# Varying a minibinder against UPF0178 protein Nther_1836

Our target was the UPF0178 protein Nther_1836, from Clostridia.

Target sequence: MKILVDADSCPVKDIVFQVAREYSVKVVVVKDLSHEIDSNYAEVITADQGRDSVDLIIVNNTDKGDIVITQDYGLASLALTKQAIVLHPNGWKFTEENIDGLLLNRHINQQIRQRNGRHTKTPKRKSKDDNNFKNLLKEIIVQMKSS

Starting binder: QRLSLRTMLERYYEALRRGDFDEARRWWLRIMKRLGIEPDPEQFARQEKRMRRYHREYKEYQKLLNQ

This is the structural model for those sequences.
Amino acid sequence: MKILVDADSCPVKDIVFQVAREYSVKVVVVKDLSHEIDSNYAEVITADQGRDSVDLIIVNNTDKGDIVITQDYGLASLALTKQAIVLHPNGWKFTEENIDGLLLNRHINQQIRQRNGRHTKTPKRKSKDDNNFKNLLKEIIVQMKSS
Amino acid sequence: QRLSLRTMLERYYEALRRGDFDEARRWWLRIMKRLGIEPDPEQFARQEKRMRRYHREYKEYQKLLNQ
Repeated sequence: MKILVDADSCPVKDIVFQVAREYSVKVVVVKDLSHEIDSNYAEVITADQGRDSVDLIIVNNTDKGDIVITQDYGLASLALTKQAIVLHPNGWKFTEENIDGLLLNRHINQQIRQRNGRHTKTPKRKSKDDNNFKNLLKEIIVQMKSS
Repeated sequence: QRLSLRTMLERYYEALRRGDFDEARRWWLRIMKRLGIEPDPEQFARQEKRMRRYHREYKEYQKLLNQ
């Protein structure tokens, strides 16, 4: 089990590194040429053909049961095909059920809106969203290690 | 020449949104081939079933909004 991070869309990289180090979980960060990542814990892979190469590298390096961190719905869909656990940085999971509604660009998907309940929230992702993500990531790692 | 993975995904989801499941399946198979993933027909069938239900519900919801 390892954690794969899409560097372009991950505002919680420091949390990922902190939690992964705490539980001794490998982290792979994939970035394009326009980003600079300096980490002494994570393996860093640079894609030289932009965003499409990032998606391809992440999916090709994703195994069943791996954790993928992204807010990109297209990448999330591909990672779910690999049977990975896919987390949004705001502290929730992409699932086959909710991603269909998100990708169909529909505001009327009542199941997804009810589940998220946060469509009217202002962008207040400070400590609450960060704490939600941190707790979810820890919970998943603990569950996977005890299986 | 060769379409980007993101363009292929957009074509796939557009076909799903239209309810053109034959076209959606063709794009899905192309995407699986591009990624080197053995296509699982049951995974596509589950997605098609969810989308057919969604199309039915979406049409009924639009009727309610137009009242």

Every structure and binding effect you will see here was computed, not measured.

## 1. L35A + E57L

We began with L35A in the binder's second helix and E57L in its third. The starting design could not be placed reliably on the target, so the old residues had no contacts we could name.

Together, these mutations were predicted to render the binder far more potent, and this became the running best. Ala35 grazed the target's Leu56, Val59 and Asn60, and Leu57 grazed its Leu104. Such light contacts hardly explained the gain, and we could not divide the credit.

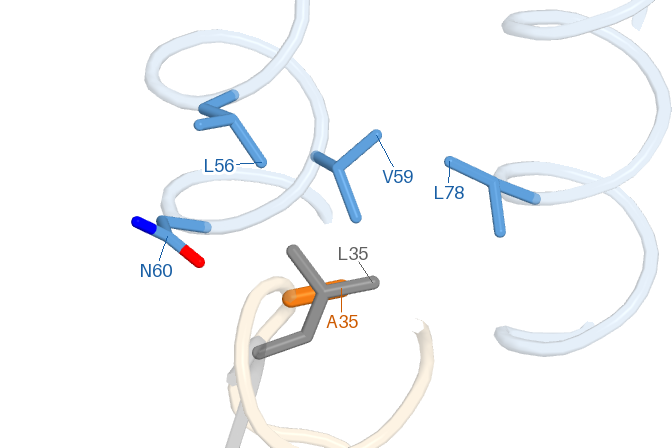
L35A near target Leu56, Val59, Asn60 and Leu78, with the old side chain gray, the new one orange and target residues blue. Here and below, any dashes link polar atoms that lie close in one sampled model; a bond that most other predictions lack is treated as absent in the text.

## 2. R46Q

Next came R46Q in helix 3, where the arginine only brushed the target's Glu96.

When introduced, it impaired predicted binding and was dropped. Gln46 still brushed Glu96, and the binder's Arg6 gained a salt bridge to target Asp72. So why the loss? Perhaps a positive charge helped near that glutamate even without close contact.

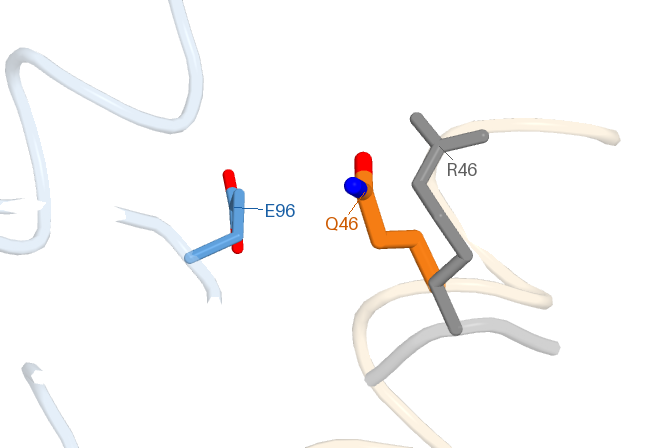
R46Q beside target Glu96.

## 3. R6Q + Y54D

Here Arg6, in helix 1, lay at the edge of the target's Asp52, while Tyr54, in helix 3, rested on its Leu103 and Leu104.

R6Q + Y54D likely made the binder far looser than the running best, and we kept neither. Gln6 remained near Asp52. Asp54, however, gave up the leucine contacts and put a negative charge beside target Asp100, whose salt bridge with the binder's Arg50 disappeared. Repulsion and lost packing were plausible causes, though R6Q may have contributed.

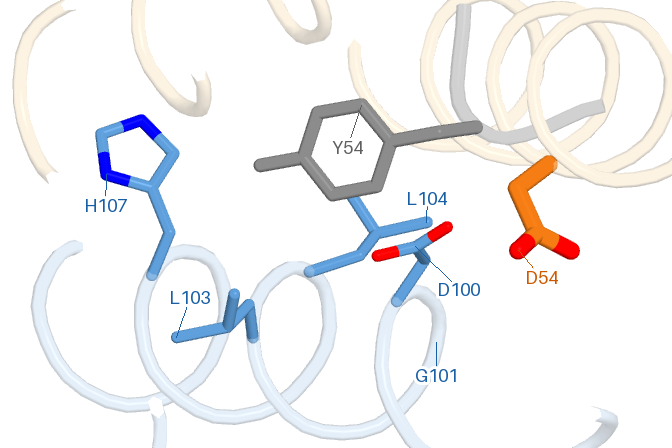
Y54D with target Asp100, Gly101, Leu103, Leu104 and His107.

## 4. L5Q + R17Q

Both of these mutations fell in helix 1. Leu5 nestled against the target's Leu56 and Leu78, with a backbone hydrogen bond to its Asp52, and Arg17 leaned on its His107.

The modelled interaction lost a great deal of strength against the running best, which stood. The binder no longer settled into a dependable position. A polar glutamine would suit a leucine patch poorly, but either mutation could have been responsible.

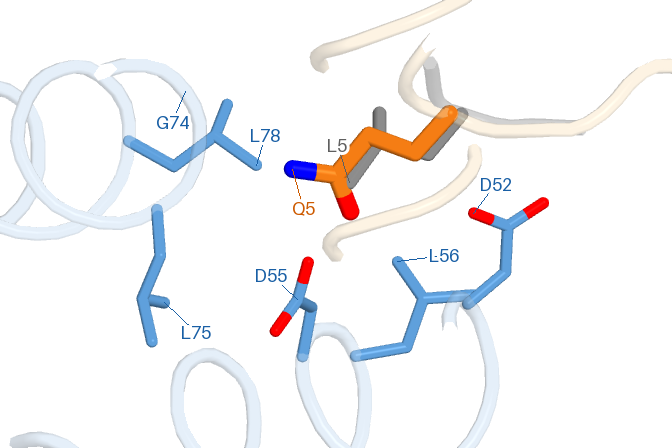
L5Q with target Asp52, Asp55, Leu56, Gly74, Leu75 and Leu78.

## 5. M32F + R34L + Y54W + Y58L

This variant changed two helices at once. In helix 2, Met32 met the target's Thr81 and Arg34 its Leu56. In helix 3, Tyr54 covered target Leu103 and Leu104, and Tyr58 shared Leu104.

Predicted affinity turned out lower, so the set was discarded. Yet Phe32 added target Leu78, and Leu34 made a backbone hydrogen bond to target Asn60. Trp54 lay against target Asp100, Leu104 and His107, with Leu58 also touching the latter two. These new contacts pointed to no clear culprit.

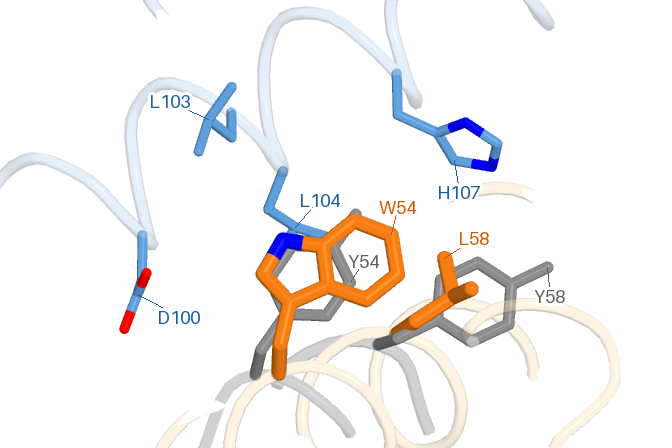
Y54W + Y58L with target Asp100, Leu103, Leu104 and His107.

## 6. M32Q + I37V

Now consider Met32 and, in the loop after helix 2, Ile37. Both pressed against the target's Thr81, and Ile37 also reached its Lys82.

Our computed verdict on M32Q + I37V was that the binder bound better, giving a new running best. Gln32 only skimmed Thr81, and Val37 kept Thr81 but released Lys82. Notice that the binder also shifted: its Arg6 formed salt bridges with target Asp55 and Asp72, and its Tyr13 hydrogen-bonded to target Asp100. Less hydrophobic bulk here may have allowed a better seating elsewhere.

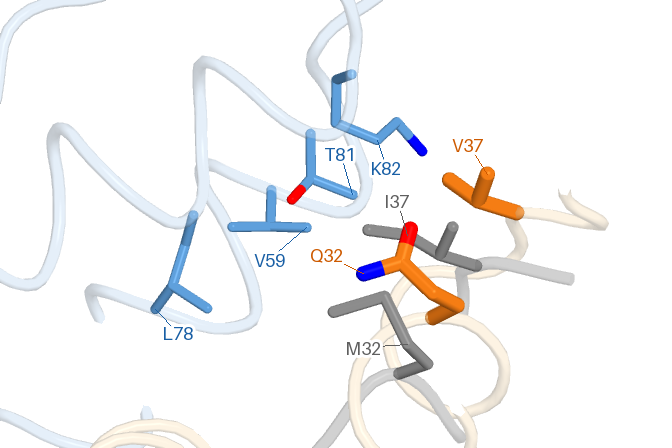
M32Q + I37V with target Val59, Leu78, Thr81 and Lys82.

## 7. H55Y

His55 sat in helix 3 without any lasting contact with the target.

H55Y rendered the binder neither more nor less potent in the prediction, so histidine stayed. The tyrosine found no partner either, which probably explained the indifference. A new backbone hydrogen bond from the binder's Leu65 to target Arg115 brought no evident benefit.

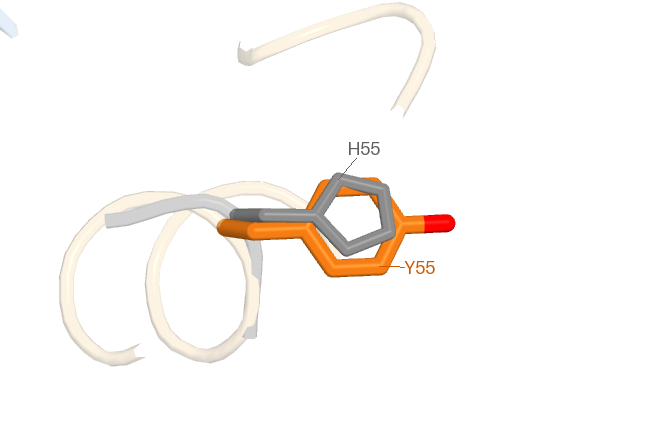
H55Y, with no target residue near enough to draw.

## 8. L9K + L65F

These sites lay toward opposite ends of the chain. Leu9, in helix 1, sat against the target's Gly74, and Leu65, in helix 3, lightly touched its Gln111 and Arg115.

Introducing the pair severely impaired modelled binding, and it was set aside. Lys9 still met Gly74 and Phe65 grazed Arg115, but the binder's Arg6 lost its salt bridges to target Asp55 and Asp72. A charged lysine in a snug, largely nonpolar spot may have unsettled helix 1, though it was not tested alone.

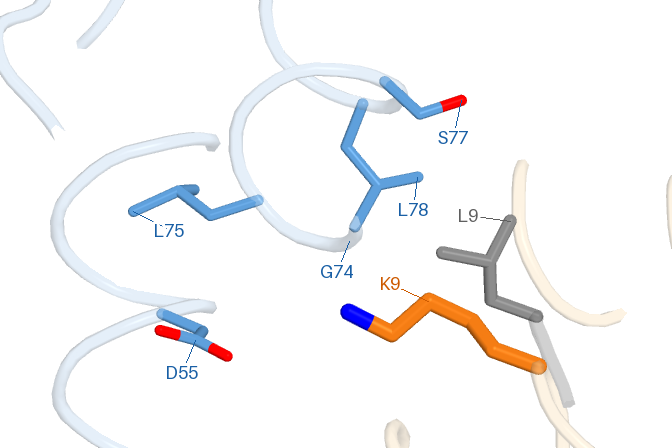
L9K with target Asp55, Gly74, Leu75, Ser77 and Leu78.

## 9. Q32M + V37I + Y61V + Q62K

Here the original residues returned at 32 and 37, both near the target's Thr81, alongside two mutations in helix 3. There, Tyr61 lay across target Leu104 and Ile108, and Gln62 hydrogen-bonded to target Gln111.

This combination likely made the binder much looser than the running best, and none of it was kept. Met32 brushed target Leu78 and Thr81, and Ile37 regained target Lys82, but Val61 and Lys62 held on to nothing. The binder shifted, breaking its Tyr13 bond to target Asp100. Both the reversions and the lost helix 3 contacts could have mattered.

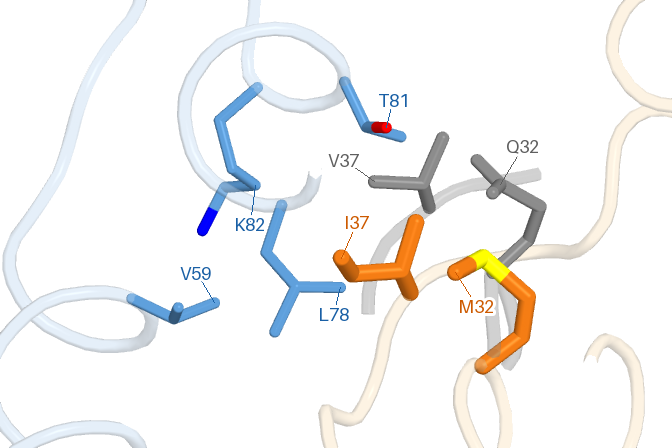
Q32M + V37I with target Val59, Leu78, Thr81 and Lys82.

## 10. Y54Q

We then came to Tyr54 on its own, its ring resting against the target's Asp100 and Leu104.

With Y54Q, the predicted interaction lost much of its strength, and the tyrosine stayed. No reliable placement of the binder remained. This single mutation suggested that the ring was an anchor, offering a broad face that a flexible, polar glutamine could not supply.

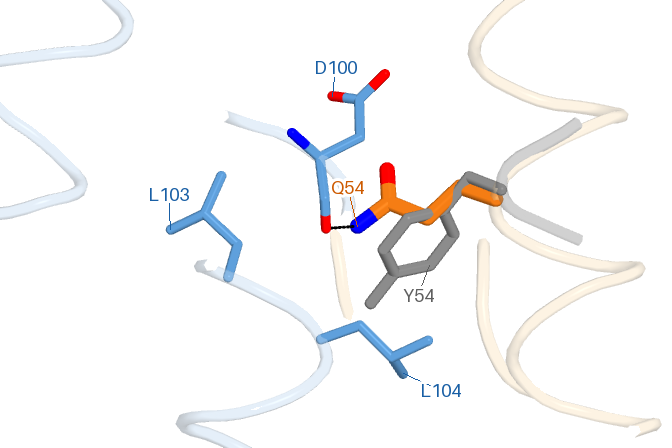
Y54Q with target Asp100, Leu103 and Leu104.

## 11. L57Q

Leu57, which the first variant had put into helix 3, made only glancing contact with the target's Leu104.

Computed affinity following L57Q turned out higher, and it joined the running best. Gln57 touched Leu104 just as lightly, so the contacts did not explain the gain. Possibly this rim position preferred a polar side chain without the original glutamate's charge.

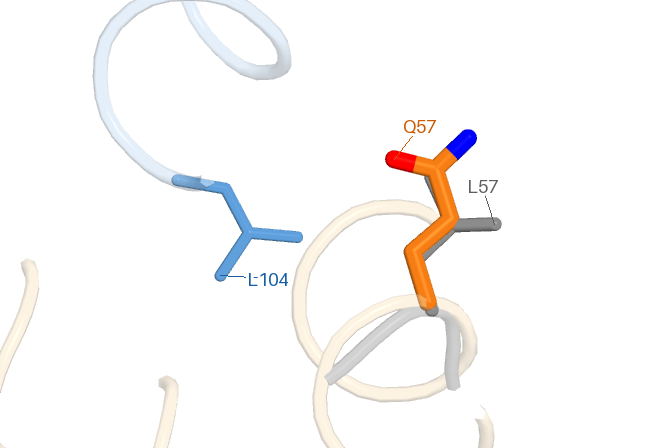
L57Q beside target Leu104.

## 12. A35L

What about restoring the leucine at 35? In helix 2, Ala35 was hydrogen-bonded through its backbone to the target's Lys82.

By our prediction, A35L made the binder bind no differently, and alanine was retained. Leu35 kept the backbone bond and added packing against target Val59 and Thr81, while the binder's Leu5 lost Val59. That may have been an even trade. It also hinted that E57L had mattered more in the first variant, although the background had since changed.

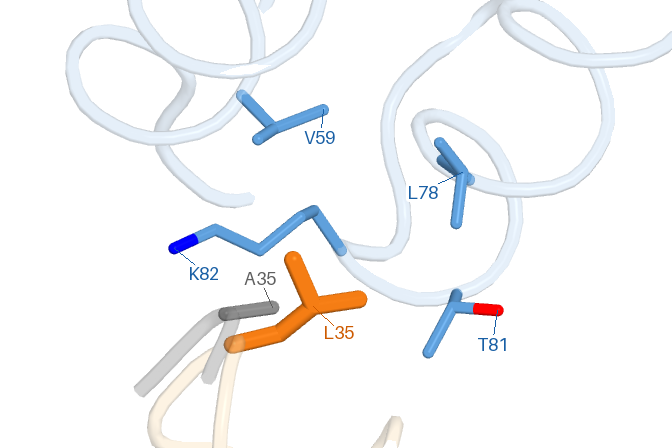
A35L with target Val59, Leu78, Thr81 and Lys82.

## 13. E14A

Back in helix 1, Glu14 had no persistent partner on the target.

E14A left the binder's predicted potency about where it was, and we did not carry it forward. Ala14 also stayed clear of the target, so this charge was probably incidental to the interface.

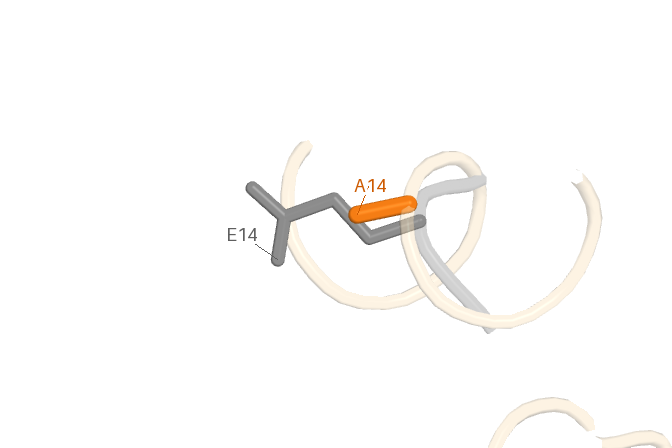
E14A, with no target residue within drawing range.

## 14. R17Q

One turn along, Arg17 both lay against the target's His107 and hydrogen-bonded to it.

When introduced alone, R17Q greatly impaired predicted binding, so arginine remained. Gln17 kept the packing but lost the hydrogen bond, suggesting that arginine's reach and bonding tip mattered. This mutation may therefore have accounted for much of the loss in variant 4.

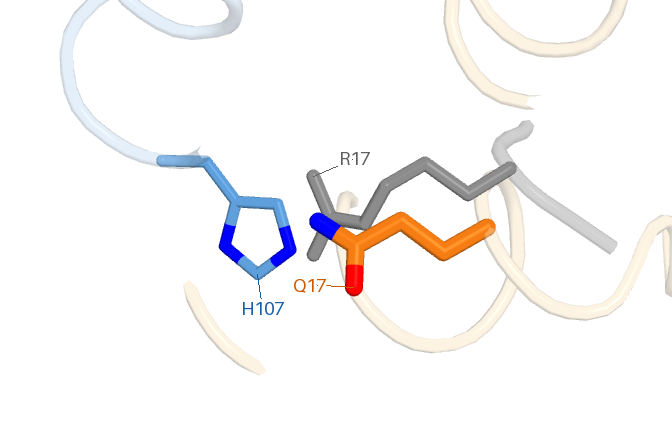
R17Q beside target His107.

## 15. Y12K + L16A + Q32N + E60K

Of these residues, only Gln32 in helix 2 steadily touched the target, at Thr81. Tyr12 and Leu16 in helix 1, and Glu60 in helix 3, did not.

The set likely made the binder tighter and became the running best. Asn32 eased away from Thr81, and the other new residues stayed off the interface. The binder's Tyr13 and Arg50 now packed against target Asp100, although its Arg6 approached the like-charged target Arg106. A smaller residue at 32 or added positive charge might have helped, but no mutation was isolated.

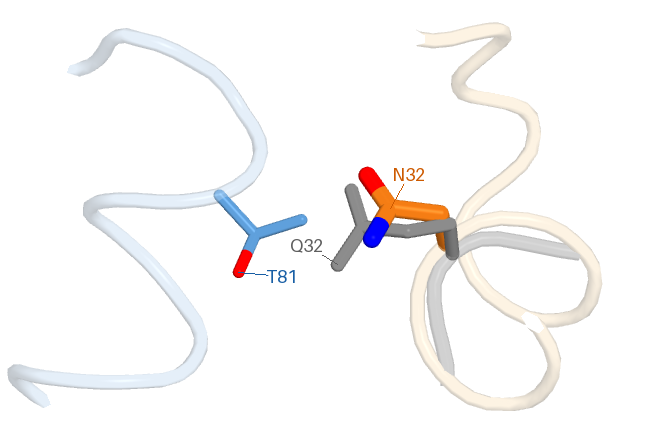
Q32N beside target Thr81.

## 16. I31V

Ile31, in helix 2, just reached the target's Leu78.

The modelled interaction of the I31V variant kept the strength of the running best, which went forward unchanged. Val31 made the same faint contact, so the missing methyl group had presumably been doing little.

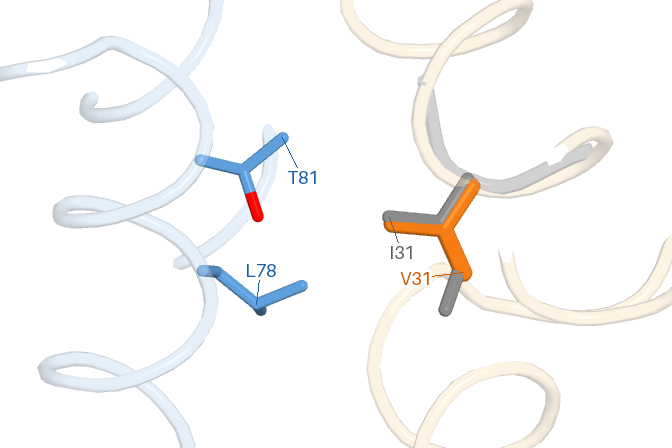
I31V with target Leu78 and Thr81.

## 17. L5V

Compare that with L5V in helix 1, where the leucine fitted among the target's Leu56, Val59 and Leu78.

Affinity following L5V was predicted to be lower, and leucine was kept. Val5 held Leu78 but fell short of Leu56 and Val59. With the earlier glutamine in mind, we could infer that this site needed length as well as hydrophobic character.

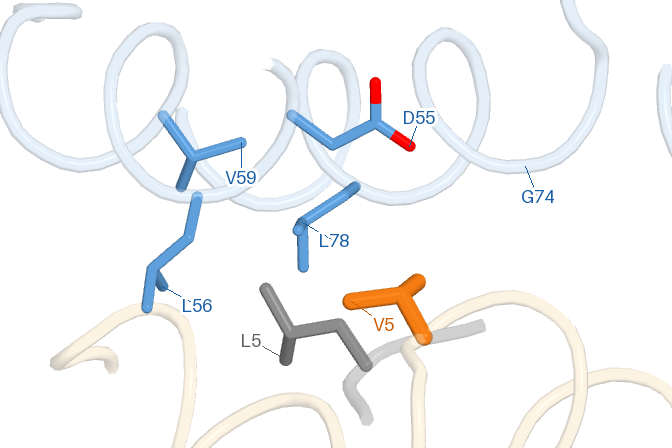
L5V with target Asp55, Leu56, Val59, Gly74 and Leu78.

## 18. Y54H + Y58E

These tyrosines sat a turn apart in helix 3, both on the target's Leu104. Tyr54 also touched target Asp100, and Tyr58 target Ile108.

The computed verdict was that Y54H + Y58E made the binder bind worse, so both tyrosines stayed. His54 retained only Leu104, and Glu58 made no lasting contact. The binder's Tyr61 also let go of target Leu104 and Asn105. A smaller ring and a charged side chain probably covered this hydrophobic stripe poorly.

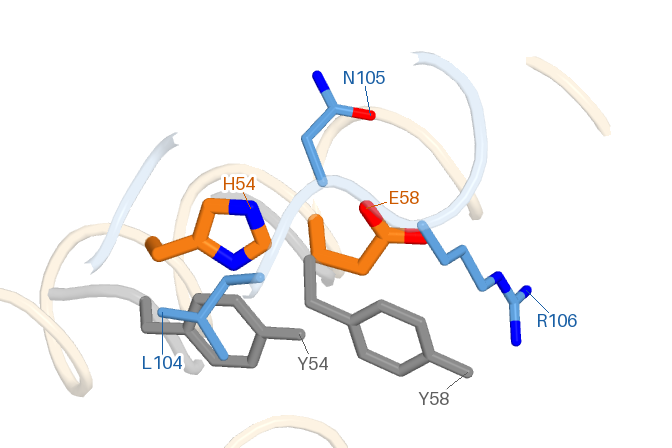
Y54H + Y58E with target Leu104, Asn105 and Arg106, the old binder superimposed on the new pose.

## 19. L9I + M51L + Y58F + Y61I

These mutations were fairly conservative. In helix 1, Leu9 met the target's Gly74, Ser77 and Leu78. In helix 3, Met51 skimmed target Asp100, while Tyr58 and Tyr61 covered target Leu104 and Ile108, with Tyr61 also hydrogen-bonding to target Asn105.

The set rendered the binder less potent in the prediction and was not adopted. Phe58 and Ile61 preserved the hydrophobic contacts, but the Asn105 bond vanished, Ile9 kept only Leu78, and Leu51 lost touch. Shape and hydrogen bonding seemed to count, though we could not separate the effects.

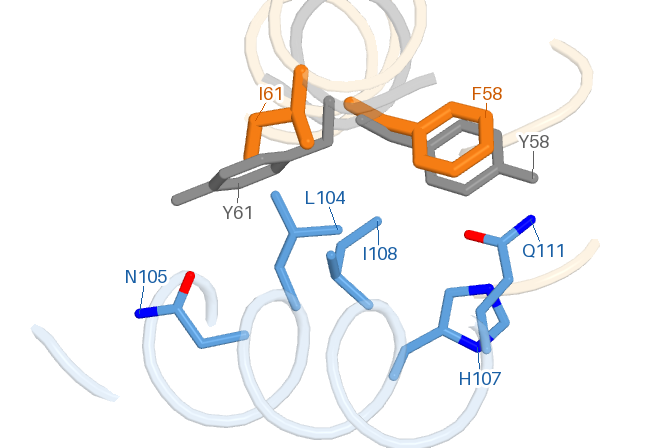
Y58F + Y61I with target Leu104, Asn105, His107, Ile108 and Gln111.

## What this target wanted from a binder

The best design overall was variant 15, with a confidently modelled interface and far better predicted binding than the start. It carried Y12K + L16A + M32N + L35A + I37V + E57Q + E60K.

Final binder: QRLSLRTMLERKYEAARRGDFDEARRWWLRINKRAGVEPDPEQFARQEKRMRRYHRQYKKYQKLLNQ

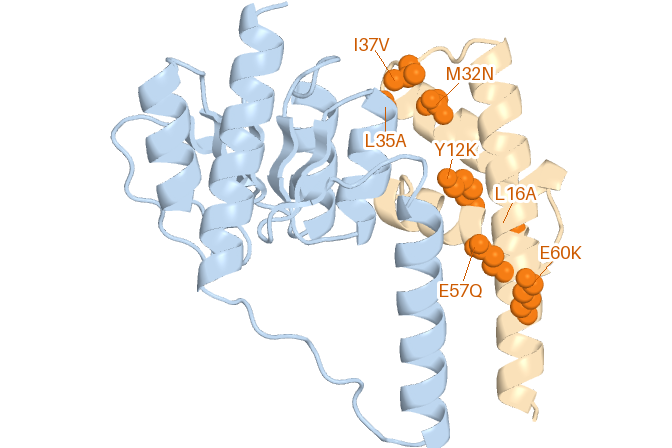
The final complex, with the target pale blue, the binder pale orange and side chains that differ from the start as orange spheres.

So what did the predictions favor? On helix 1, they favored leucine at 5, reaching the target's Leu56, Val59 and Leu78, and leucine at 9, against its Gly74, Ser77 and Leu78. Around these, the binder's Arg6 paired with target Asp55 and Asp72, Tyr13 bonded to target Asp100, and Arg17 bonded to target His107.

On helix 3, they favored tyrosines at 54, 58 and 61 along the target's Leu104 and Ile108. The binder's Arg46 and Arg50 matched target Glu96 and Asp100, and its Gln62 bonded to target Gln111. The single mutations gave the firmest evidence, supporting Leu5, Arg17, Arg46 and Tyr54.

At the rim, the predictions favored glutamine at 57 and, as parts of combinations, a small polar residue at 32 and valine at 37. Binder positions 14, 31, 35 and 55 tolerated the single mutations tried. The predictions argued against shortening Leu5, replacing those arginines with glutamine, or putting charged or small polar side chains where leucines and tyrosines covered the target's hydrophobic patches.